# Side-chain swaps in a nanobody against 8-oxo-dGTP diphosphatase

A surface that mixes charged and hydrophobic groups poses a chemical problem: a binder must cover the hydrophobic parts while compensating any polar groups it strips of water. This site, on 8-oxo-dGTP diphosphatase from Gammaproteobacteria, mixes both across a helix, neighbouring loops and a strand.

Target sequence: MSAAITLQPFAPCVSFILLRDDCVLLEKRRDDKEIDPGLVMVPGGHMEEGEHQHDTLLRELDEELGIRPLNARYVCSLLHPTDELQLLHYYLITEWHGNIQAHEAEAVFWQPLSELGALDITPDHTAIAEALRLYGV

Starting nanobody (VHH) sequence: ELQLVESGGGLVQAGGSLTVSCAASGFLFSTDGSGWSRQAPGKERELVAAIISTGRTMYADTVKGRFTISRDNAKNTLYLQMNSLKPEDTAMYYCAKYVVENGSIKLYWGQGTQVTVSG

This is the structural model for those sequences.
């Protein structure tokens, strides 16, 4: 008789890997955030009820950065165990309309791909590496 | 064949109203994100309004309160109602549609319709 495996519920999220000039856009989260306060991460957000991943992508890029993507290519989906179990759906974006602004994060900045030690969570490292492998960027 | 065809542009007096529309073939406005962008002479294209599959709408600050995006799923048509028009709203208006292809999201544009606001 095999033991049953109980899966914990997860919070679905979208994360966006913006690449330009061999740099990736990172955010410094505000210190007062409920989840992952103060961490340096790839920007992203929670999926809302009834949204597909591309709905979330469009909404969160507008809300957090003030931009619209001209493309978005699926990379991978990774679990991020934090105060909640997040499922992060990563998308690569290389072209967009608008000027990037930090509407929600403490700061946003361009990080060289050669210097990803600034990232605070392992799923972001893995997803950036996978984006480079899949799309040759 | 995927096509977006805008119509309804024209000349209008400042303070007036105009509705532009976009007919689509090859995909549905109800299932993915769509919107309107505009480009004035000598300026970069800017997003004016968007609507996602849940019906949630988003607007540029420059048009909020004056413009309304909507869709008619039965006619597969996207609309932009523009009220209280200003000379600064003069631009070519483009319908835009996000489409999922092979796990990726691609943006398609129409040919545009000219809106000219005089006065």

All structures and outcomes here are computed predictions, not measurements. Numbering is sequential along each chain and follows no antibody scheme. Every swap is in the binder, whose recognition loops are CDR1, CDR2 and CDR3, and each trial starts from the running best.

## 1. M58Q

Binder Met58, in CDR2, lies against target Asp62. In terms of binding the target, M58Q is predicted to make the binder far inferior to the running best.

No reliable pose emerges. Glutamine is similar in length but more polar, so this position probably needs a hydrophobic side chain. The starting design stays.

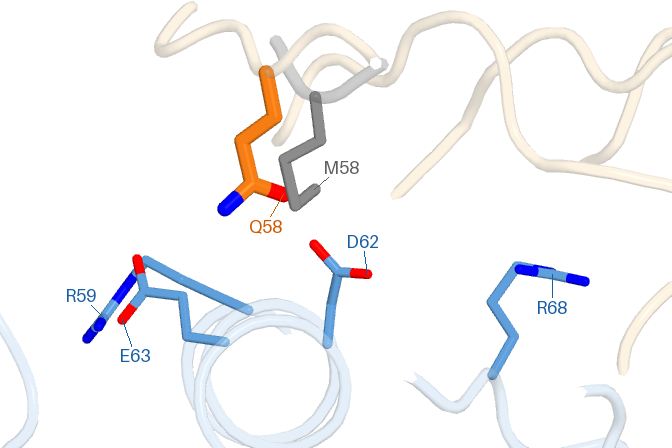
M58Q near target Arg59, Asp62, Glu63 and Arg68, with the old side chain gray, the new one orange and target residues blue. Dashes in these pictures mark polar contacts in a single prediction; only those that persist from model to model count as bonds in the text.

## 2. S53T+Y98I+S104W

Binder Ser53 hydrogen-bonds to target Asp55, Tyr98 touches target Leu58 and bonds to the Pro69 backbone, and Ser104 meets target Arg73. With S53T+Y98I+S104W, the binder's predicted hold on the target loosens greatly.

The variant cannot be placed with confidence and is dropped. Losing the tyrosine's reach and hydroxyl may matter, but no swap is isolated.

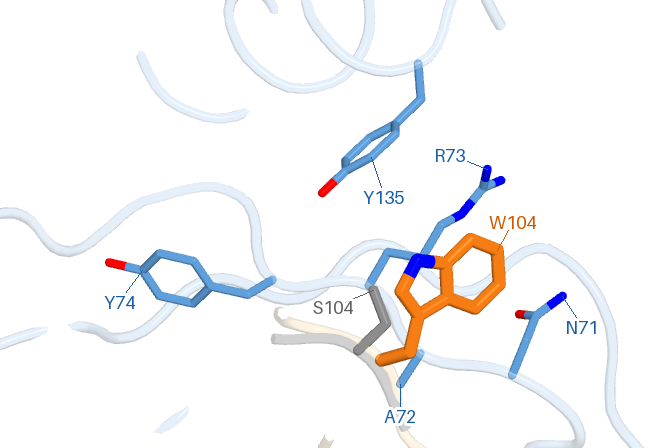
S104W near target Ala72, Arg73 and Tyr74.

## 3. S53N+I105L

Binder Ser53 bonds to target Asp55, while Ile105, in CDR3, touches target His54 and pairs backbone to backbone with Ala72. The takeaway for S53N+I105L is that predicted binding improves.

Asn53 keeps the bonding to Asp55 and also bonds to the target's Gly50 backbone. Leu105 preserves the isoleucine's contacts, though binder Ser104 leaves target Arg73. The longer amide plausibly helps by linking loop and helix, but either swap could contribute. Both are carried forward.

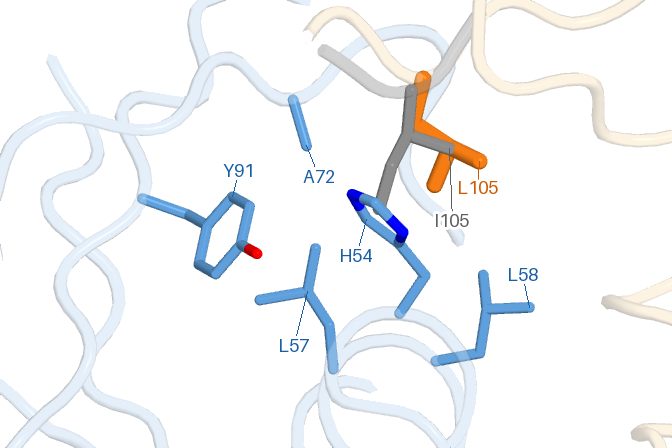
I105L near target His54, Leu57, Leu58 and Ala72.

## 4. I52L

Binder Ile52 rests on target Glu51, Asp55 and Leu58. With I52L, modelled binding weakens.

Leu52 retains only Leu58, and neighbouring Asn53 loses its side-chain bonds to target Gly50 and Asp55, although binder Ser104 regains target Arg73. Isoleucine's branch near the backbone may help position CDR2, and Ile52 stays.

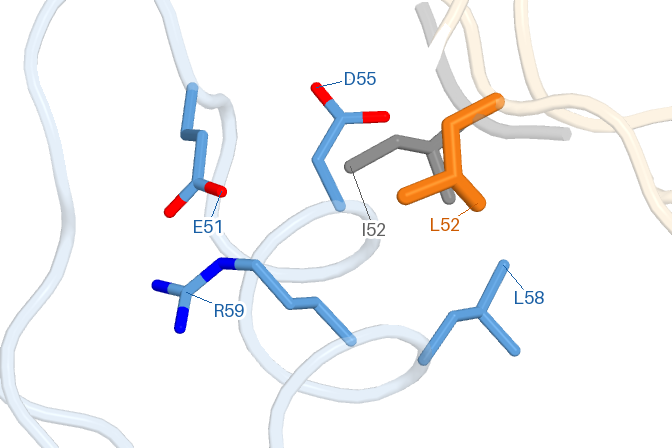
I52L near target Glu51, Asp55 and Leu58.

## 5. R56Y

Binder Arg56 forms salt bridges with target Glu48 and Glu63 but lies against the like-charged Arg59. The R56Y swap is predicted to leave this binder better able to bind the target.

Tyr56 rests on target Arg59, Asp62 and Glu63 and hydrogen-bonds to Asp62, while binder Thr54 leaves target Glu51. A neutral ring probably suits these mixed charges, covering them without repulsion. Tyr56 is carried forward.

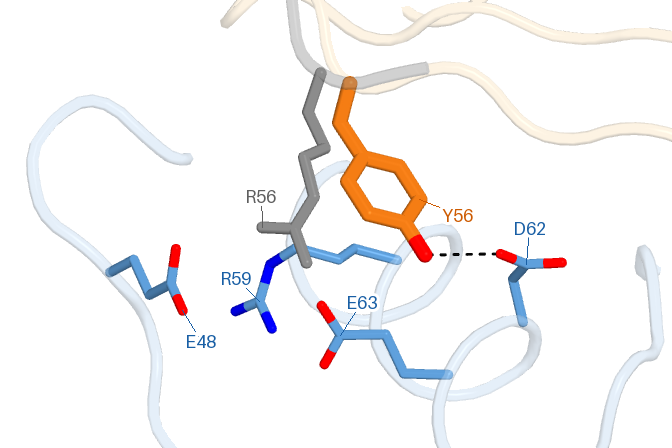
R56Y near target Glu48, Arg59, Asp62 and Glu63.

## 6. D32N+Y98L

Binder Asp32, in CDR1, hydrogen-bonds to target His54, and Tyr98 spans target Leu58 and the Pro69 backbone. For binding, D32N+Y98L is expected to make the binder far inferior to the running best.

Asn32 has no stable contact, and Leu98 touches Leu58 without bonding to Pro69. Either lost hydrogen bond could be responsible, and neither swap is kept.

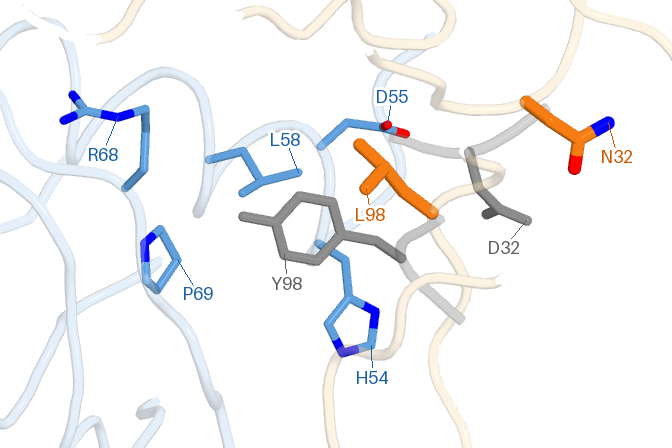
D32N+Y98L near target His54, Leu58 and Pro69.

## 7. G33H+Y56E+T57N

Binder Gly33 grazes target Asp55 and Leu58, Tyr56 covers target Arg59, Asp62 and Glu63, and Thr57 just reaches Asp62. With G33H+Y56E+T57N, the modelled hold on the target loosens sharply.

No dependable pose results, and the swaps are discarded. Glu56 may be repelled by the target's nearby carboxylates, though the other swaps could also hurt.

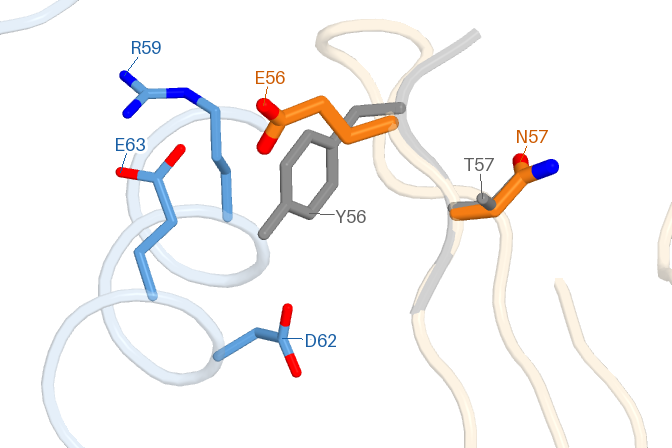
Y56E+T57N laid onto the earlier design's pose, near target Arg59, Asp62 and Glu63.

## 8. Y56D+S104W+L105S

Binder Tyr56 bonds to target Asp62, Ser104 touches target Arg73, and Leu105 sits against target His54, Leu58 and Ala72. The takeaway for Y56D+S104W+L105S is that computed binding deteriorates severely.

The binder's placement becomes uncertain. An acid facing acids, a bulky tryptophan and lost hydrophobic packing are all possible causes. The running best stands.

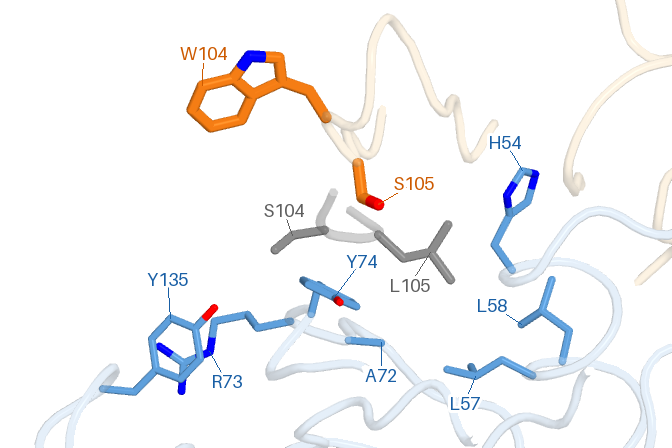
S104W+L105S laid onto the earlier design's pose, near target His54, Ala72 and Arg73.

## 9. N53H+Y56G

Binder Asn53 links target Gly50 and Asp55, while Tyr56 lies across target Arg59, Asp62 and Glu63. With N53H+Y56G, predicted binding weakens greatly.

His53 still bonds to Asp55 and touches target His52 but lacks the Gly50 bond. Gly56 makes no lasting contact. Removing the tyrosine ring likely accounts for part of the loss, and neither swap is retained.

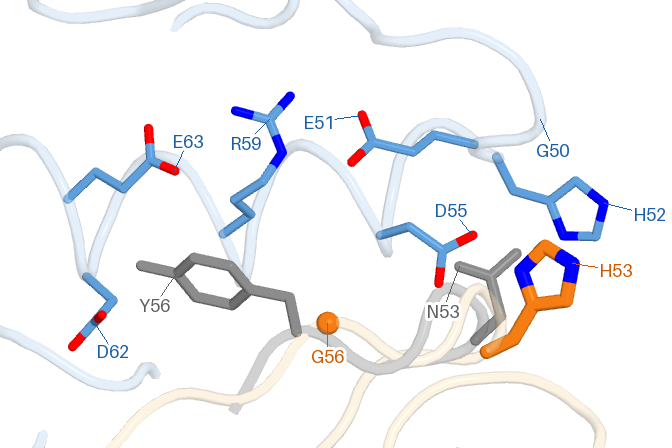
N53H+Y56G near target Gly50, His52, Asp55 and Asp62.

## 10. T54I

Binder Thr54 sits against Gly50 in a target loop. The T54I swap is expected to leave this binder much less able to bind the target.

The pose shifts, Ile54 finds no steady partner, and binder Leu47 loses its backbone bonds to target Arg68 and His97. A larger, nonpolar side chain may fit poorly beside this polar loop. Thr54 stays.

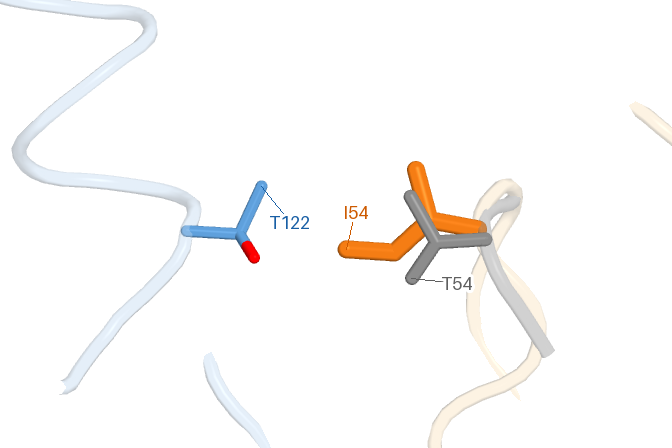
T54I near target Thr122, with the old binder laid onto the new pose.

## 11. Y98N+V100Y

Binder Tyr98 contacts target Leu58 and Pro69, and Val100 touches target His54. In predicted binding, Y98N+V100Y makes the binder far inferior to the running best.

The variant has no trustworthy pose and is set aside. Asparagine may be too short to replace Tyr98, or the new ring may crowd His54.

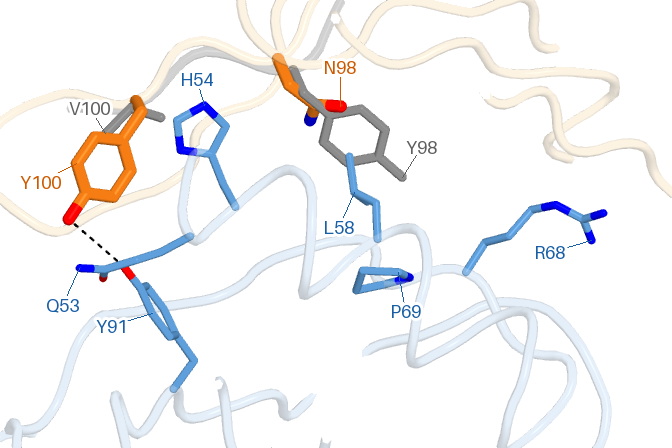
Y98N+V100Y near target His54, Leu58 and Pro69.

## 12. I52L+L105S

Binder Ile52 touches target Asp55 and Leu58, and Leu105 meets target His54, Leu58 and Ala72. With I52L+L105S, the computed hold on the target loosens greatly.

Leu52 keeps those contacts, but binder Asn53 again loses its side-chain bonds. Ser105 bonds to His54 and keeps the Ala72 backbone pairing, yet no longer packs against Leu58 or Ala72. The loss exceeds that of I52L alone on an earlier design, suggesting that a hydrogen bond cannot replace hydrophobic bulk at position 105. Both swaps are dropped.

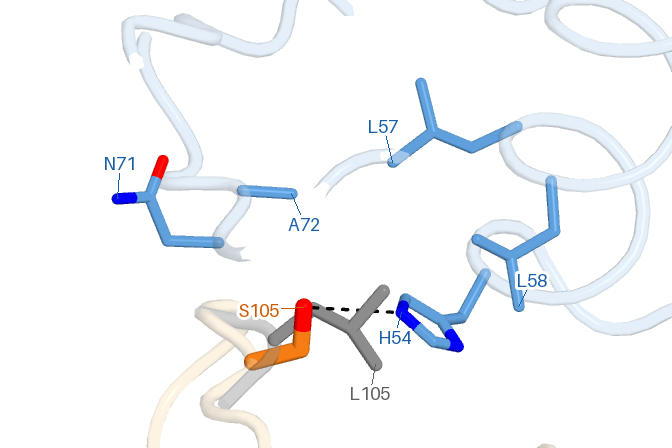
L105S near target His54, Leu58 and Ala72.

## 13. M58R

Binder Met58 lies against target Leu58 and Asp62. The takeaway for M58R is that predicted binding deteriorates sharply.

Arginine could in principle pair with Asp62, but no reliable pose appears. As with glutamine, a polar tip probably makes a poor cover for the target's leucine. Met58 stays.

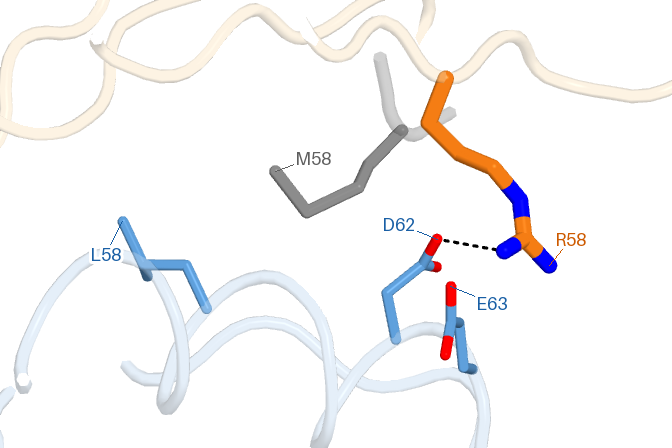
M58R near target Leu58, Asp62 and Glu63.

## 14. N53Y

Binder Asn53 hydrogen-bonds to target Asp55 and the Gly50 backbone. With N53Y, modelled binding weakens severely.

The binder adopts a different pose, with Tyr53 only brushing target Leu78, Leu79, Pro123 and Thr126. The ring is probably too large for the original niche, and Asn53 is retained.

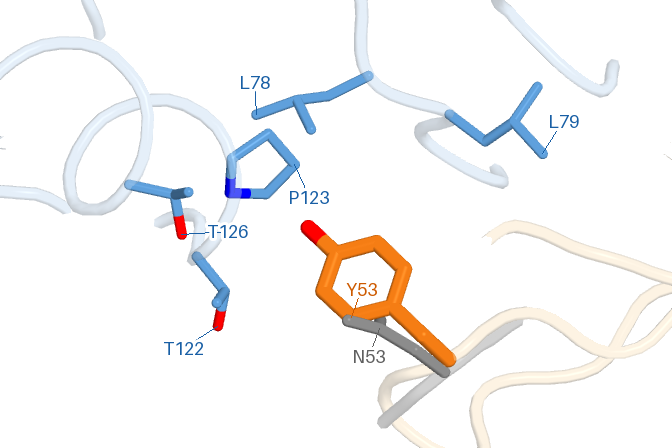
N53Y near target Leu78, Leu79, Pro123 and Thr126, with the old binder laid onto the new pose.

## 15. Y56R+S104D

Binder Tyr56 covers target Arg59, Asp62 and Glu63, and Ser104 touches target Arg73. Y56R+S104D is predicted to leave this binder less able to bind the target.

Arg56 restores the salt bridges to target Glu48 and Glu63, along with the like charge beside Arg59. Asp104 keeps Arg73 and bonds to the target's Tyr74 backbone. Given trial 5, arginine is the likelier cause. The pair is not kept.

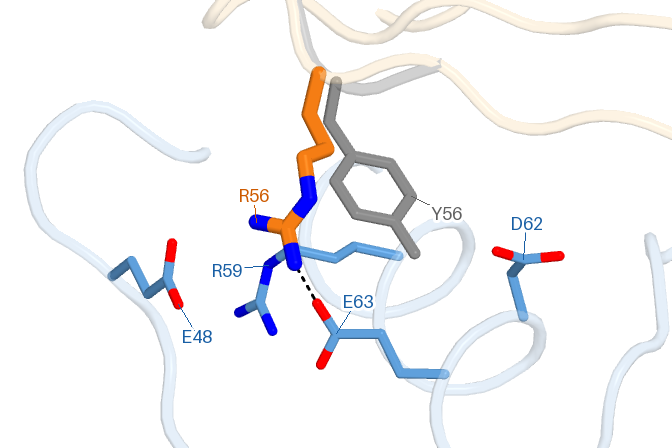
Y56R near target Glu48, Arg59, Asp62 and Glu63.

## 16. Y98V+L105F+L107I

Binder Tyr98 contacts target Leu58 and Pro69, Leu105 meets target His54, Leu58 and Ala72, and Leu107 touches target Leu70. For binding, Y98V+L105F+L107I is expected to make the binder inferior to the running best.

Val98 only skims His54 and Leu58, and Ile107 keeps Leu70. Phe105 leaves Leu58 but adds target Leu57, Pro69 and Asn71. Its broad ring may partly offset the missing tyrosine, since other variants lacking Tyr98 fare worse. None of the swaps is adopted.

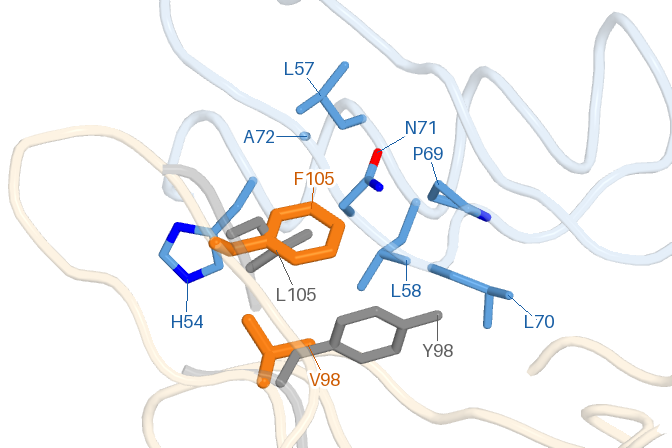
Y98V+L105F near target His54, Leu57, Leu58 and Pro69.

## 17. D32E+G33R+S104D

Binder Asp32 bonds to target His54, Gly33 scarcely reaches target Asp55 and Leu58, and Ser104 rests on target Arg73. With D32E+G33R+S104D, the predicted hold on the target tightens.

Glu32 has no stable contact, but Arg33 lies along His54, Asp55 and Leu58 and forms a salt bridge with Asp55. Asp104 bonds to the target's Tyr74 backbone, and the backbone of binder Tyr59 bonds to target Arg68. Arginine plausibly fills a gap with a complementary charge, although its share is not isolated. All three swaps are carried forward.

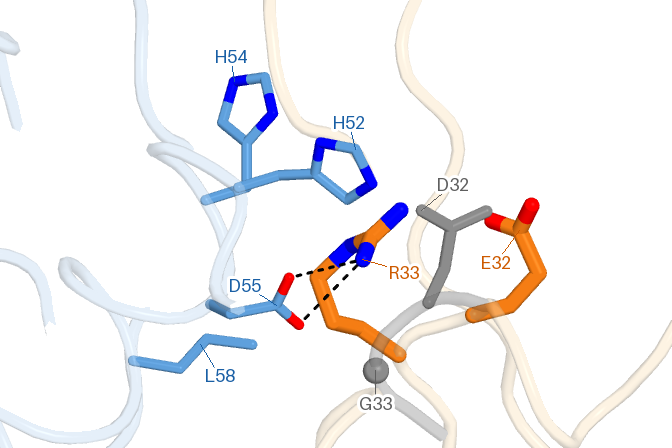
D32E+G33R near target His52, His54, Asp55 and Leu58.

## 18. Y56V

Binder Tyr56 spans target Arg59, Asp62 and Glu63, hydrogen-bonding to Asp62. The takeaway for Y56V is that computed binding deteriorates greatly.

No convincing pose remains. Valine lacks the ring's reach and hydroxyl, which suggests that being uncharged is not enough here. Tyr56 stays.

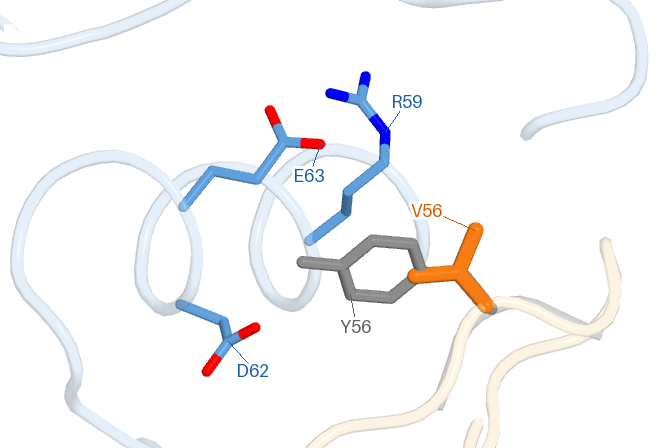
Y56V laid onto the earlier design's pose, near target Arg59, Asp62 and Glu63.

## What the target wants from a binder

The overall best is the design from trial 17. It carries D32E+G33R+S53N+R56Y+S104D+I105L and is predicted to bind far better than the start.

Final sequence: ELQLVESGGGLVQAGGSLTVSCAASGFLFSTERSGWSRQAPGKERELVAAIINTGYTMYADTVKGRFTISRDNAKNTLYLQMNSLKPEDTAMYYCAKYVVENGDLKLYWGQGTQVTVSG

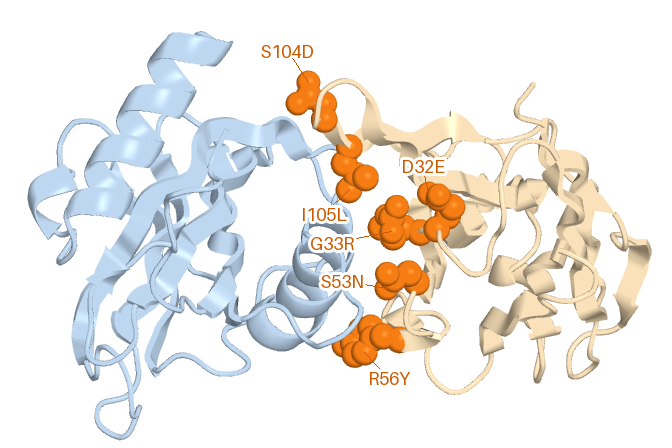
The whole final complex, with the target pale blue, the binder pale orange and side chains that differ from the start as orange spheres.

The predictions favor a CDR2 fitted closely to the target helix and its adjoining loop. Single swaps support branched Ile52 and hydrophobic Met58 against target Leu58, compact polar residues at binder positions 53 and 54 near target Gly50 and Asp55, and Tyr56 across target Arg59, Asp62 and Glu63.

Elsewhere the evidence comes from combined swaps and is less certain. It favors binder Tyr98 bonded to the target's Pro69 backbone, a hydrophobic residue at 105 beside target His54 and Ala72, and Arg33 paired with target Asp55. Binder Asp104 appears compatible with the target strand at Arg73 and Tyr74.

The predictions disfavor polar replacements at binder position 58, leucine at 52, large rings at 53, isoleucine at 54, and charged or small residues at 56. Variants that shrink Tyr98 or put serine at 105 also fare poorly. Charge appears to suit this site only where the neighbouring target residues do not oppose it.